Q: A helix on this target, the bacterial acyl-coenzyme A thioesterase THEM4, presents a glutamate to a nanobody. What surrounds it?

Target: MSEPIQNFYPDDVAICYGCGRNNEHGLHIQTHWDGEEGIARFIPKPYHTAFPGYVYGGLLASLIDCHSIGTAIAATYEAEGRAPNTEPEITYVTGNLNVSYLKPTPIGVELVLRSRVKALHERKAIITTSLYADGVETVRGETVAVRVPSRATMGQKDSQ

Starting nanobody: DVQLVESGGGLVQPGGSLRLSCAASGFTVDTASIGWFRQAPGKEREFIGAILRGADNTYYEVSEKGRFTISRDNSKNTLYLQMNSLRPEDTAVYYCAAKVKRGTLKPYNYWGQGTLVTVSS

This is the structural model for those sequences.
Amino acid sequence: MSEPIQNFYPDDVAICYGCGRNNEHGLHIQTHWDGEEGIARFIPKPYHTAFPGYVYGGLLASLIDCHSIGTAIAATYEAEGRAPNTEPEITYVTGNLNVSYLKPTPIGVELVLRSRVKALHERKAIITTSLYADGVETVRGETVAVRVPSRATMGQKDSQ
Amino acid sequence: DVQLVESGGGLVQPGGSLRLSCAASGFTVDTASIGWFRQAPGKEREFIGAILRGADNTYYEVSEKGRFTISRDNSKNTLYLQMNSLRPEDTAVYYCAAKVKRGTLKPYNYWGQGTLVTVSS
């Protein structure tokens, strides 16, 4: 299994609540790119509940958001034929997150998220994501990822 | 065995057009990530654009948008590069490249021999 794309995020900005490996209070979603799909697995804790027995919908949206961005990053490195630790760094932010809750998501099972590239453009990517519990798709997302300049060029108003 | 064979290079005047072909064997072009690169004399190889495995559209390097179009013909197992409004700085050896195996965040690992495009002013 490939290393998750989030392992290649720079240490000083890997603090996202959803996928930051250096945020000890985060969800730590890990996106594994297989050459066509981004795949993530997540086991909700008991406190990630909404109604008894079901996962909070906001958590599910958070998983889809970060996993979709990780997929856009991985797909762009793939398209350019270079490893994710190479310059220039590829960075996306979420421009739009559309989430459809198809069925209640039960708590107590591993969730599987599968993301595919619907479209890859020079400054945006459109990512579709399906979230499964026990093989049943319970949530579907469509994310518009917006490419932004690398963090080396996103510095404050300091001289560069 | 995976093979990629480029053709269609040659001498063309500035402002002209040229279509390059990349004939693939040993895999089907719609099951791989496949794209075009070029290398001018004394320069590093640069990315032009690619069609990702599973995607229906072509991703282009920003600087090449509008002049170059990548397409594929699955019935001929061939990738094309249509180049319009050619300039002397487009002079380079043009390479087709593919990633056939899934599950990798690695460079393209199959390359054609290249085809020379010369744009003379």

A: Numbering sequentially along each chain, that is target Glu78, and all three of the binder's CDR loops meet it. The site also includes an acidic loop and a partly hydrophobic strand. Every structure and outcome here is computed, with nothing measured at the bench.

Q: Is changing binder Lys99 to Leu and Pro107 to Gln favourable or unfavourable?

A: Strongly unfavourable, by prediction. In CDR3, Lys99 forms a salt bridge with target Glu78, while Pro107 only grazes target Gly81. Leucine cannot pair charges, which may explain the loss, but this design has no reliable pose to inspect.

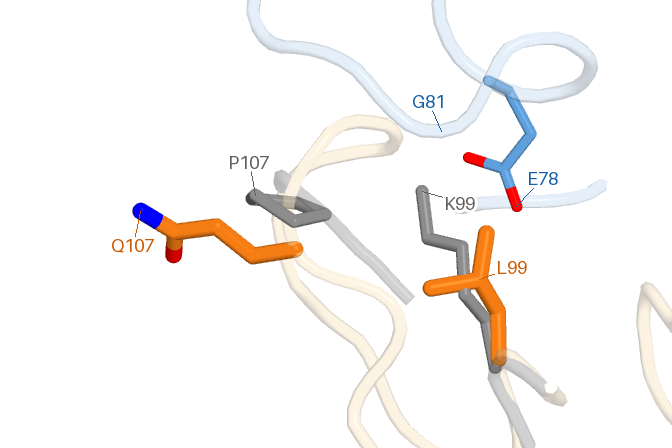
Lys99 to Leu and Pro107 to Gln laid onto the earlier pose, with old side chains gray, new ones orange, and target Glu78 and Gly81 blue. Each close-up shows one of several predicted models, with close polar atoms joined by dashes; only those that persist from model to model count as bonds in the text.

Q: Would skipping Thr58 to Met with Tyr59 to Met mean missing a better binder?

A: No, predicted binding declines sharply. In CDR2, Thr58 hardly meets the target, but Tyr59 spans its helix and strand and hydrogen-bonds to its Glu80 and Arg147. Methionine lacks both ring and hydroxyl, a plausible cost, although the new pose is uncertain.

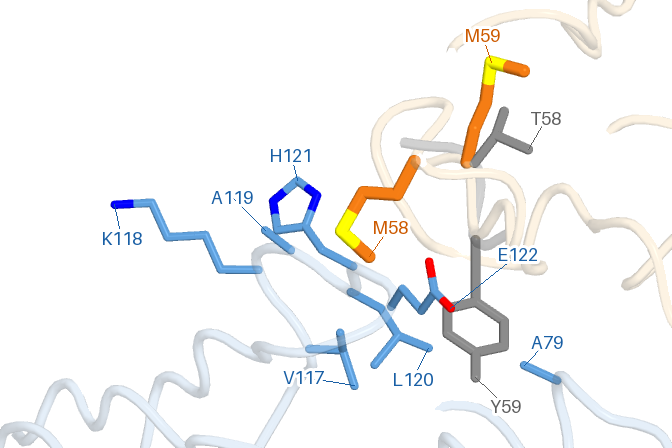
Thr58 to Met and Tyr59 to Met, with target Ala79 and Val117 through Glu122.

Q: Would Lys106 to Gly make binding worse or better?

A: Much better in the model, making this the current lead. Lysine only brushes target Gly81, and glycine makes little contact either. However, its CDR3 neighbour Leu105 gains packing against target Tyr77 and Glu78. Glycine's backbone freedom may let the loop settle against the helix.

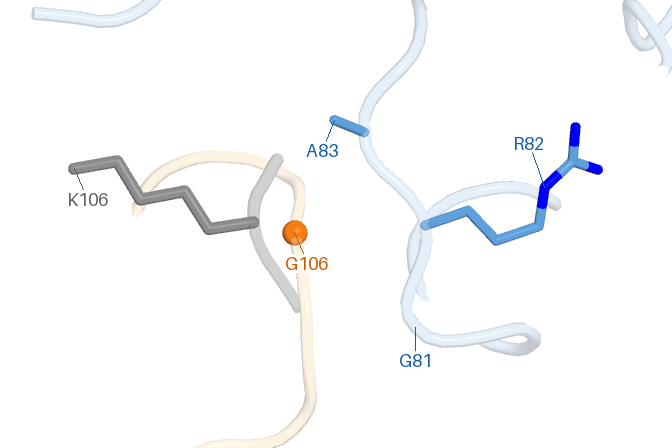
Lys106 to Gly, with target Gly81, Arg82 and Ala83.

Q: Which way does affinity move from that lead with Asn57 to Val and Pro107 to Gly?

A: Predicted affinity stays about level, so neither is kept. In CDR2, Val57 trades hydrogen bonds to target Leu120 and His121 for added packing on target Val117. Position 107 remains peripheral, and binder Leu52 loses contacts. Gains and losses may cancel.

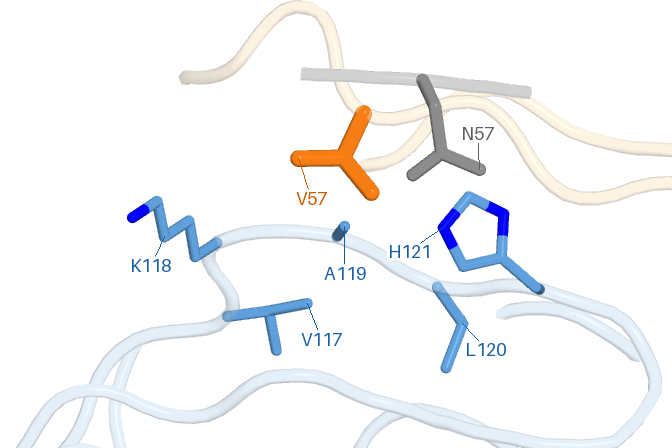
Asn57 to Val, with target Val117 through His121.

Q: After Gly106 to Asn and Tyr108 to Val, how well does it bind?

A: Far less well than the current lead, the model suggests. In CDR3, Tyr108 lies against target Ala79 and Gly81 and hydrogen-bonds to the former's backbone. Valine, apparently too short, makes no lasting contact. Asn106 gains packing on target Ala83 and Pro84, but binder Lys99 loses its salt bridge.

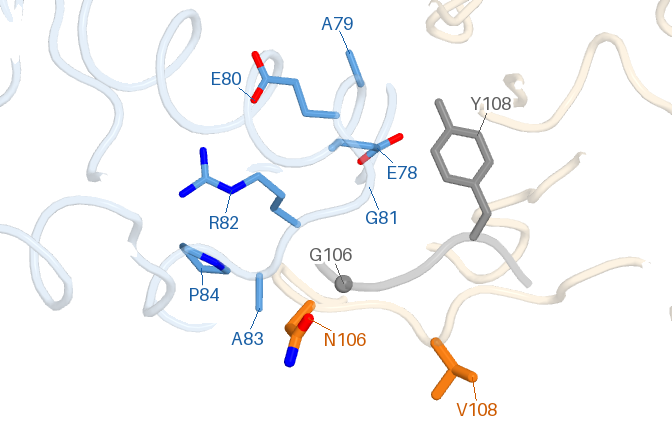
Gly106 to Asn and Tyr108 to Val, with target Glu78 through Pro84.

Q: Is Tyr59 to Phe with Gly103 to Ala favourable or unfavourable?

A: Neither; the prediction looks neutral, and the lead stands. Phe59 loses tyrosine's hydrogen bonds and most of its packing, while Ala103 gives up faint CDR3 contacts. Binder Tyr60 now touches target Ala79 and hydrogen-bonds to target Glu80, perhaps compensating.

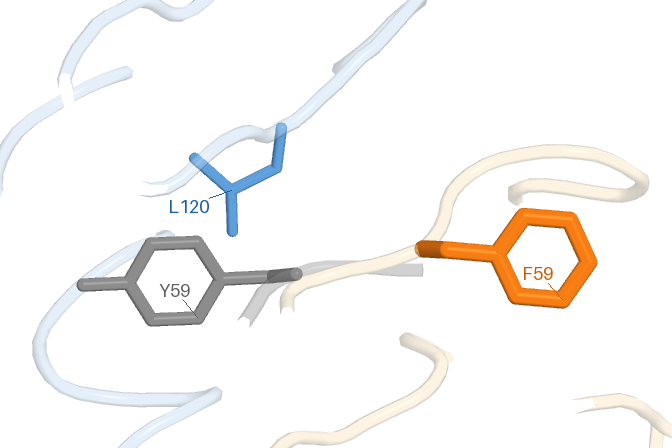
Tyr59 to Phe beside target Leu120, with the old binder laid onto the new pose.

Q: If I drop Ser33 to Pro with Leu52 to Phe, do I miss a better binder?

A: No, computed binding falls steeply. Ser33 in CDR1 skims target Glu78, and Leu52 in CDR2 fits among target Ala75, Ala79, Val117 and Leu120. Phenylalanine could crowd that space, or proline could distort the backbone; no dependable pose settles it.

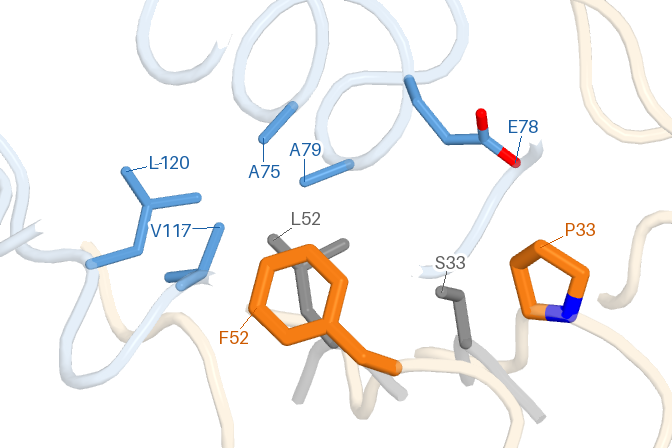
Ser33 to Pro and Leu52 to Phe, with target Ala75, Glu78, Ala79, Val117 and Leu120.

Q: Would Asp56 to Lys with Gly106 to Ala be worse or better?

A: Much worse, as modelled. Position 56 in CDR2 loses its backbone hydrogen bond to target Lys118 and now carries a like charge. Ala106 has no stable contact, and binder Leu105 leaves target Tyr77 and Glu78. Either substitution could be responsible.

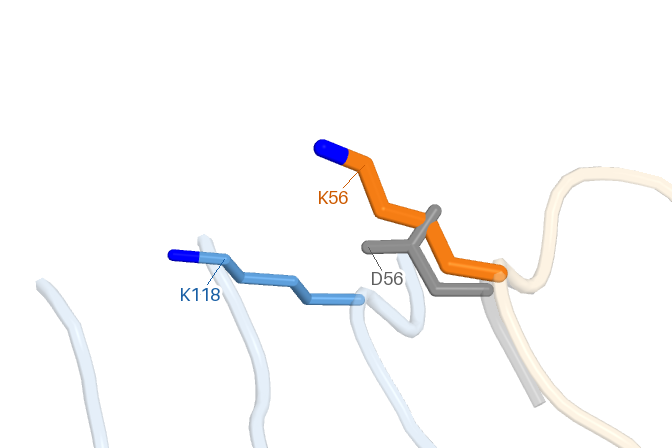
Asp56 to Lys, with target Lys118.

Q: Where does affinity go with Leu105 to Thr and Pro107 to Asn?

A: Sharply downward, by prediction. Leu105 nestles among target Trp33, Ala74, Tyr77, Glu78 and Pro84. The smaller, polar threonine leaves the helix, touching target Met1, Trp33 and Asp34, while Asn107 stays marginal. Lost hydrophobic packing is the likely cost.

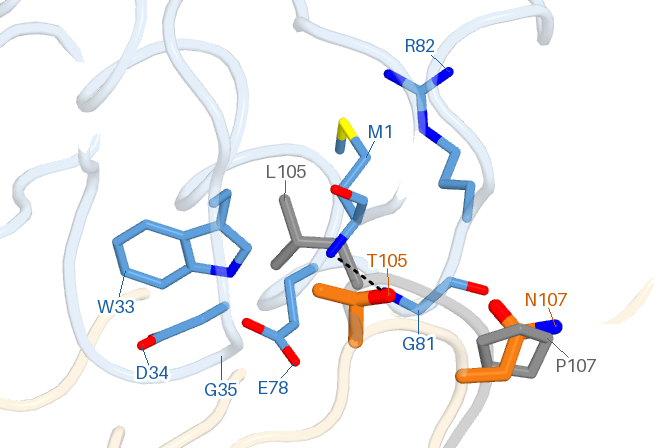
Leu105 to Thr and Pro107 to Asn near target Met1, Trp33, Asp34 and Gly81, with the old binder laid onto the new pose.

Q: How well does it bind after Tyr108 to Ile alone?

A: It is expected to bind far less well. Isoleucine still touches target Gly81 but loses both packing and the hydrogen bond at target Ala79, and several CDR2 contacts disappear. This suggests that hydrophobicity cannot replace tyrosine's reach and hydroxyl.

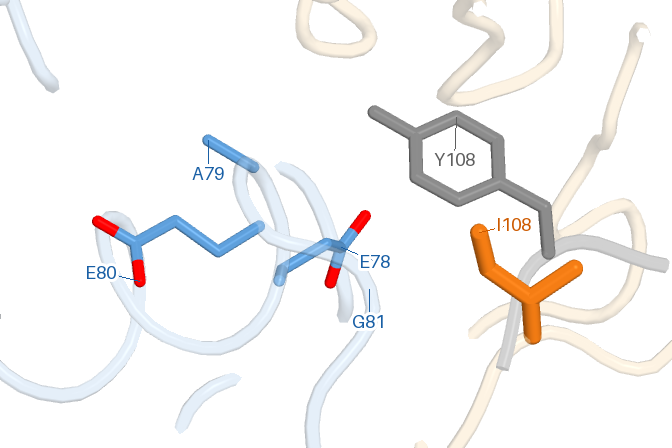
Tyr108 to Ile, with target Glu78 through Gly81.

Q: Is Asp56 to Tyr with Asn57 to Leu favourable or unfavourable?

A: It looks neutral in the model, so neither carries forward. Both positions lose their hydrogen bonds to the target. Tyr56 makes only glancing contact, but Leu57 covers target Val117, Ala119 and Leu120, and that nonpolar fit may offset the losses.

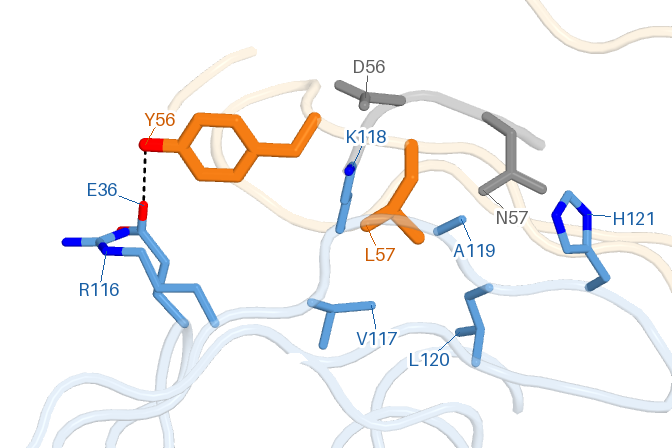
Asp56 to Tyr and Asn57 to Leu, with target Glu36 and Arg116 through His121.

Q: Would leaving out Ala55 to Ser with Tyr108 to Leu cost me a better binder?

A: No, predicted binding is much weaker. Position 55 in CDR2 has little contact to lose. Leu108, like isoleucine, keeps target Gly81 but misses target Ala79, again pointing to the absent tyrosine.

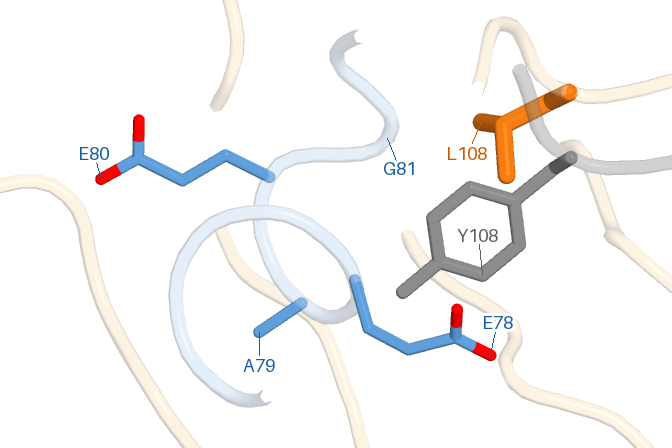
Tyr108 to Leu, with target Glu78 through Gly81.

Q: Would Arg102 to Tyr with Gly106 to Ile weaken or strengthen binding?

A: Weaken it greatly, the model predicts. Arg102 in CDR3 forms salt bridges with target Asp34 and Glu36. Tyrosine removes that charge, and isoleucine may stiffen the loop, though the new contacts cannot be placed reliably.

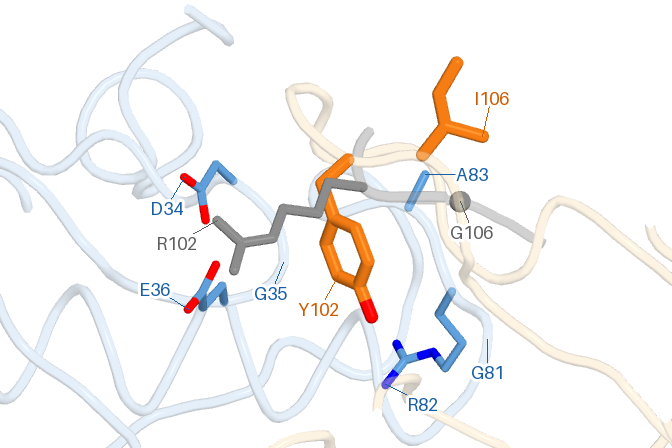
Arg102 to Tyr and Gly106 to Ile, with target Asp34 through Glu36 and Gly81 through Ala83.

Q: Which direction does affinity take with Leu52 to Val and Gly106 to Arg?

A: Far downward, as computed. Valine may be too short to bridge the target's helix and strand as Leu52 does, and arginine sacrifices glycine's flexibility. Without a trustworthy pose, both explanations remain tentative.

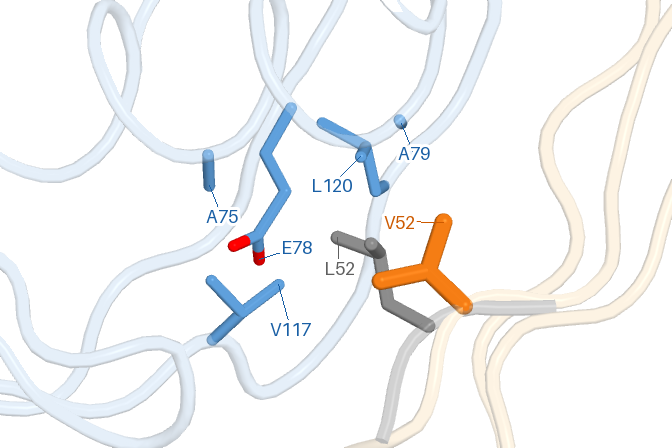
Leu52 to Val, with target Ala75, Glu78, Ala79, Val117 and Leu120.

Q: After Ser33 to Thr and Ala55 to Thr, how well does it bind?

A: Better, by prediction, and both join Gly106 in the current lead. Where Ser33 only skims target Glu78, Thr33 hydrogen-bonds to it and packs against it, perhaps steadied by its extra methyl. Thr55 lightly touches target Arg116 and Val117. The contacts point to Thr33, but no design separates the two.

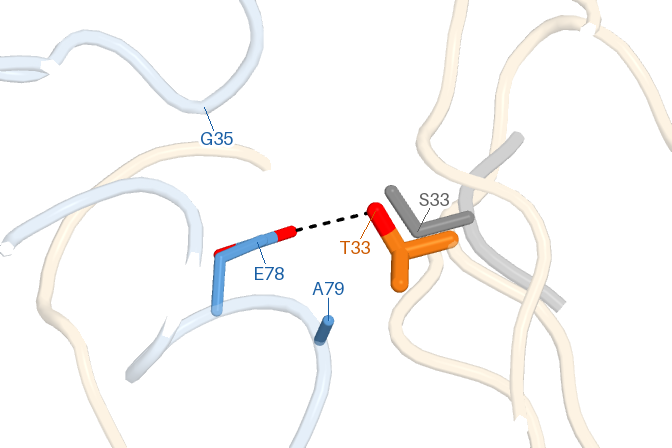
Ser33 to Thr, with target Gly35, Glu78 and Ala79.

Q: On that lead, is Ile34 to Met with Asn57 to Val favourable or unfavourable?

A: Favourable in the model, and both are kept. Val57 exchanges hydrogen bonds to the target strand's backbone for packing across its Val117, Ala119 and Leu120. Binder Glu61 also no longer sits near the like-charged target Glu80. Position 34 in CDR1 makes no persistent contact either way. Since the earlier Val57 design is neutral, Met34 or the surrounding substitutions may matter.

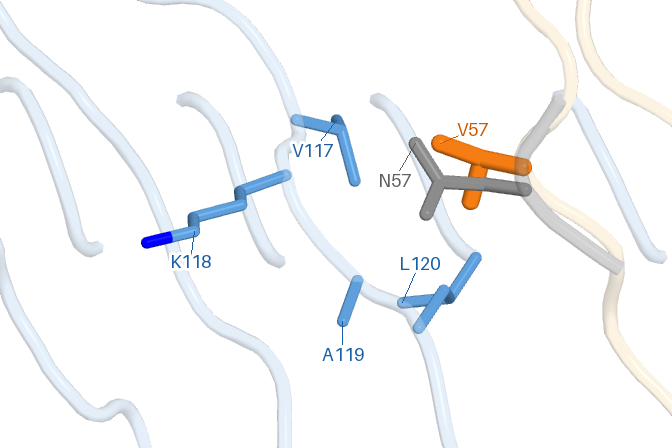
Asn57 to Val, with target Val117 through Leu120.

Q: Which design ranks highest overall?

A: That one, with predicted binding far better than the start and a confidently modelled interface. It carries Thr33, Met34, Thr55, Val57 and Gly106.

Its sequence: DVQLVESGGGLVQPGGSLRLSCAASGFTVDTATMGWFRQAPGKEREFIGAILRGTDVTYYEVSEKGRFTISRDNSKNTLYLQMNSLRPEDTAVYYCAAKVKRGTLGPYNYWGQGTLVTVSS

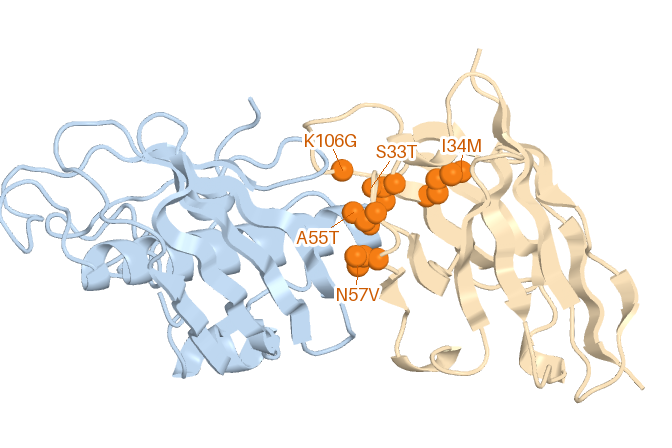
The whole complex, with the target pale blue, the binder pale orange, and side chains that differ from the start as orange spheres.

Q: What does this target want from a binder?

A: The predictions favour positive charges facing its acids: binder Lys99 at target Glu78, supported by Thr33's hydroxyl, and binder Arg102 at target Asp34 and Glu36. They favour aliphatic packing from binder Leu52, Val57 and Leu105, with flexible glycine at 106. Binder Tyr108 and Tyr59 supply rings and hydrogen bonds around the target helix's end, although phenylalanine appears tolerable at 59.

Avoid aliphatic replacements for Tyr108. Designs that restore a side chain at 106, remove either positive charge, lose the ring at 59 or resize either leucine also fare poorly, though paired substitutions leave the individual blame uncertain.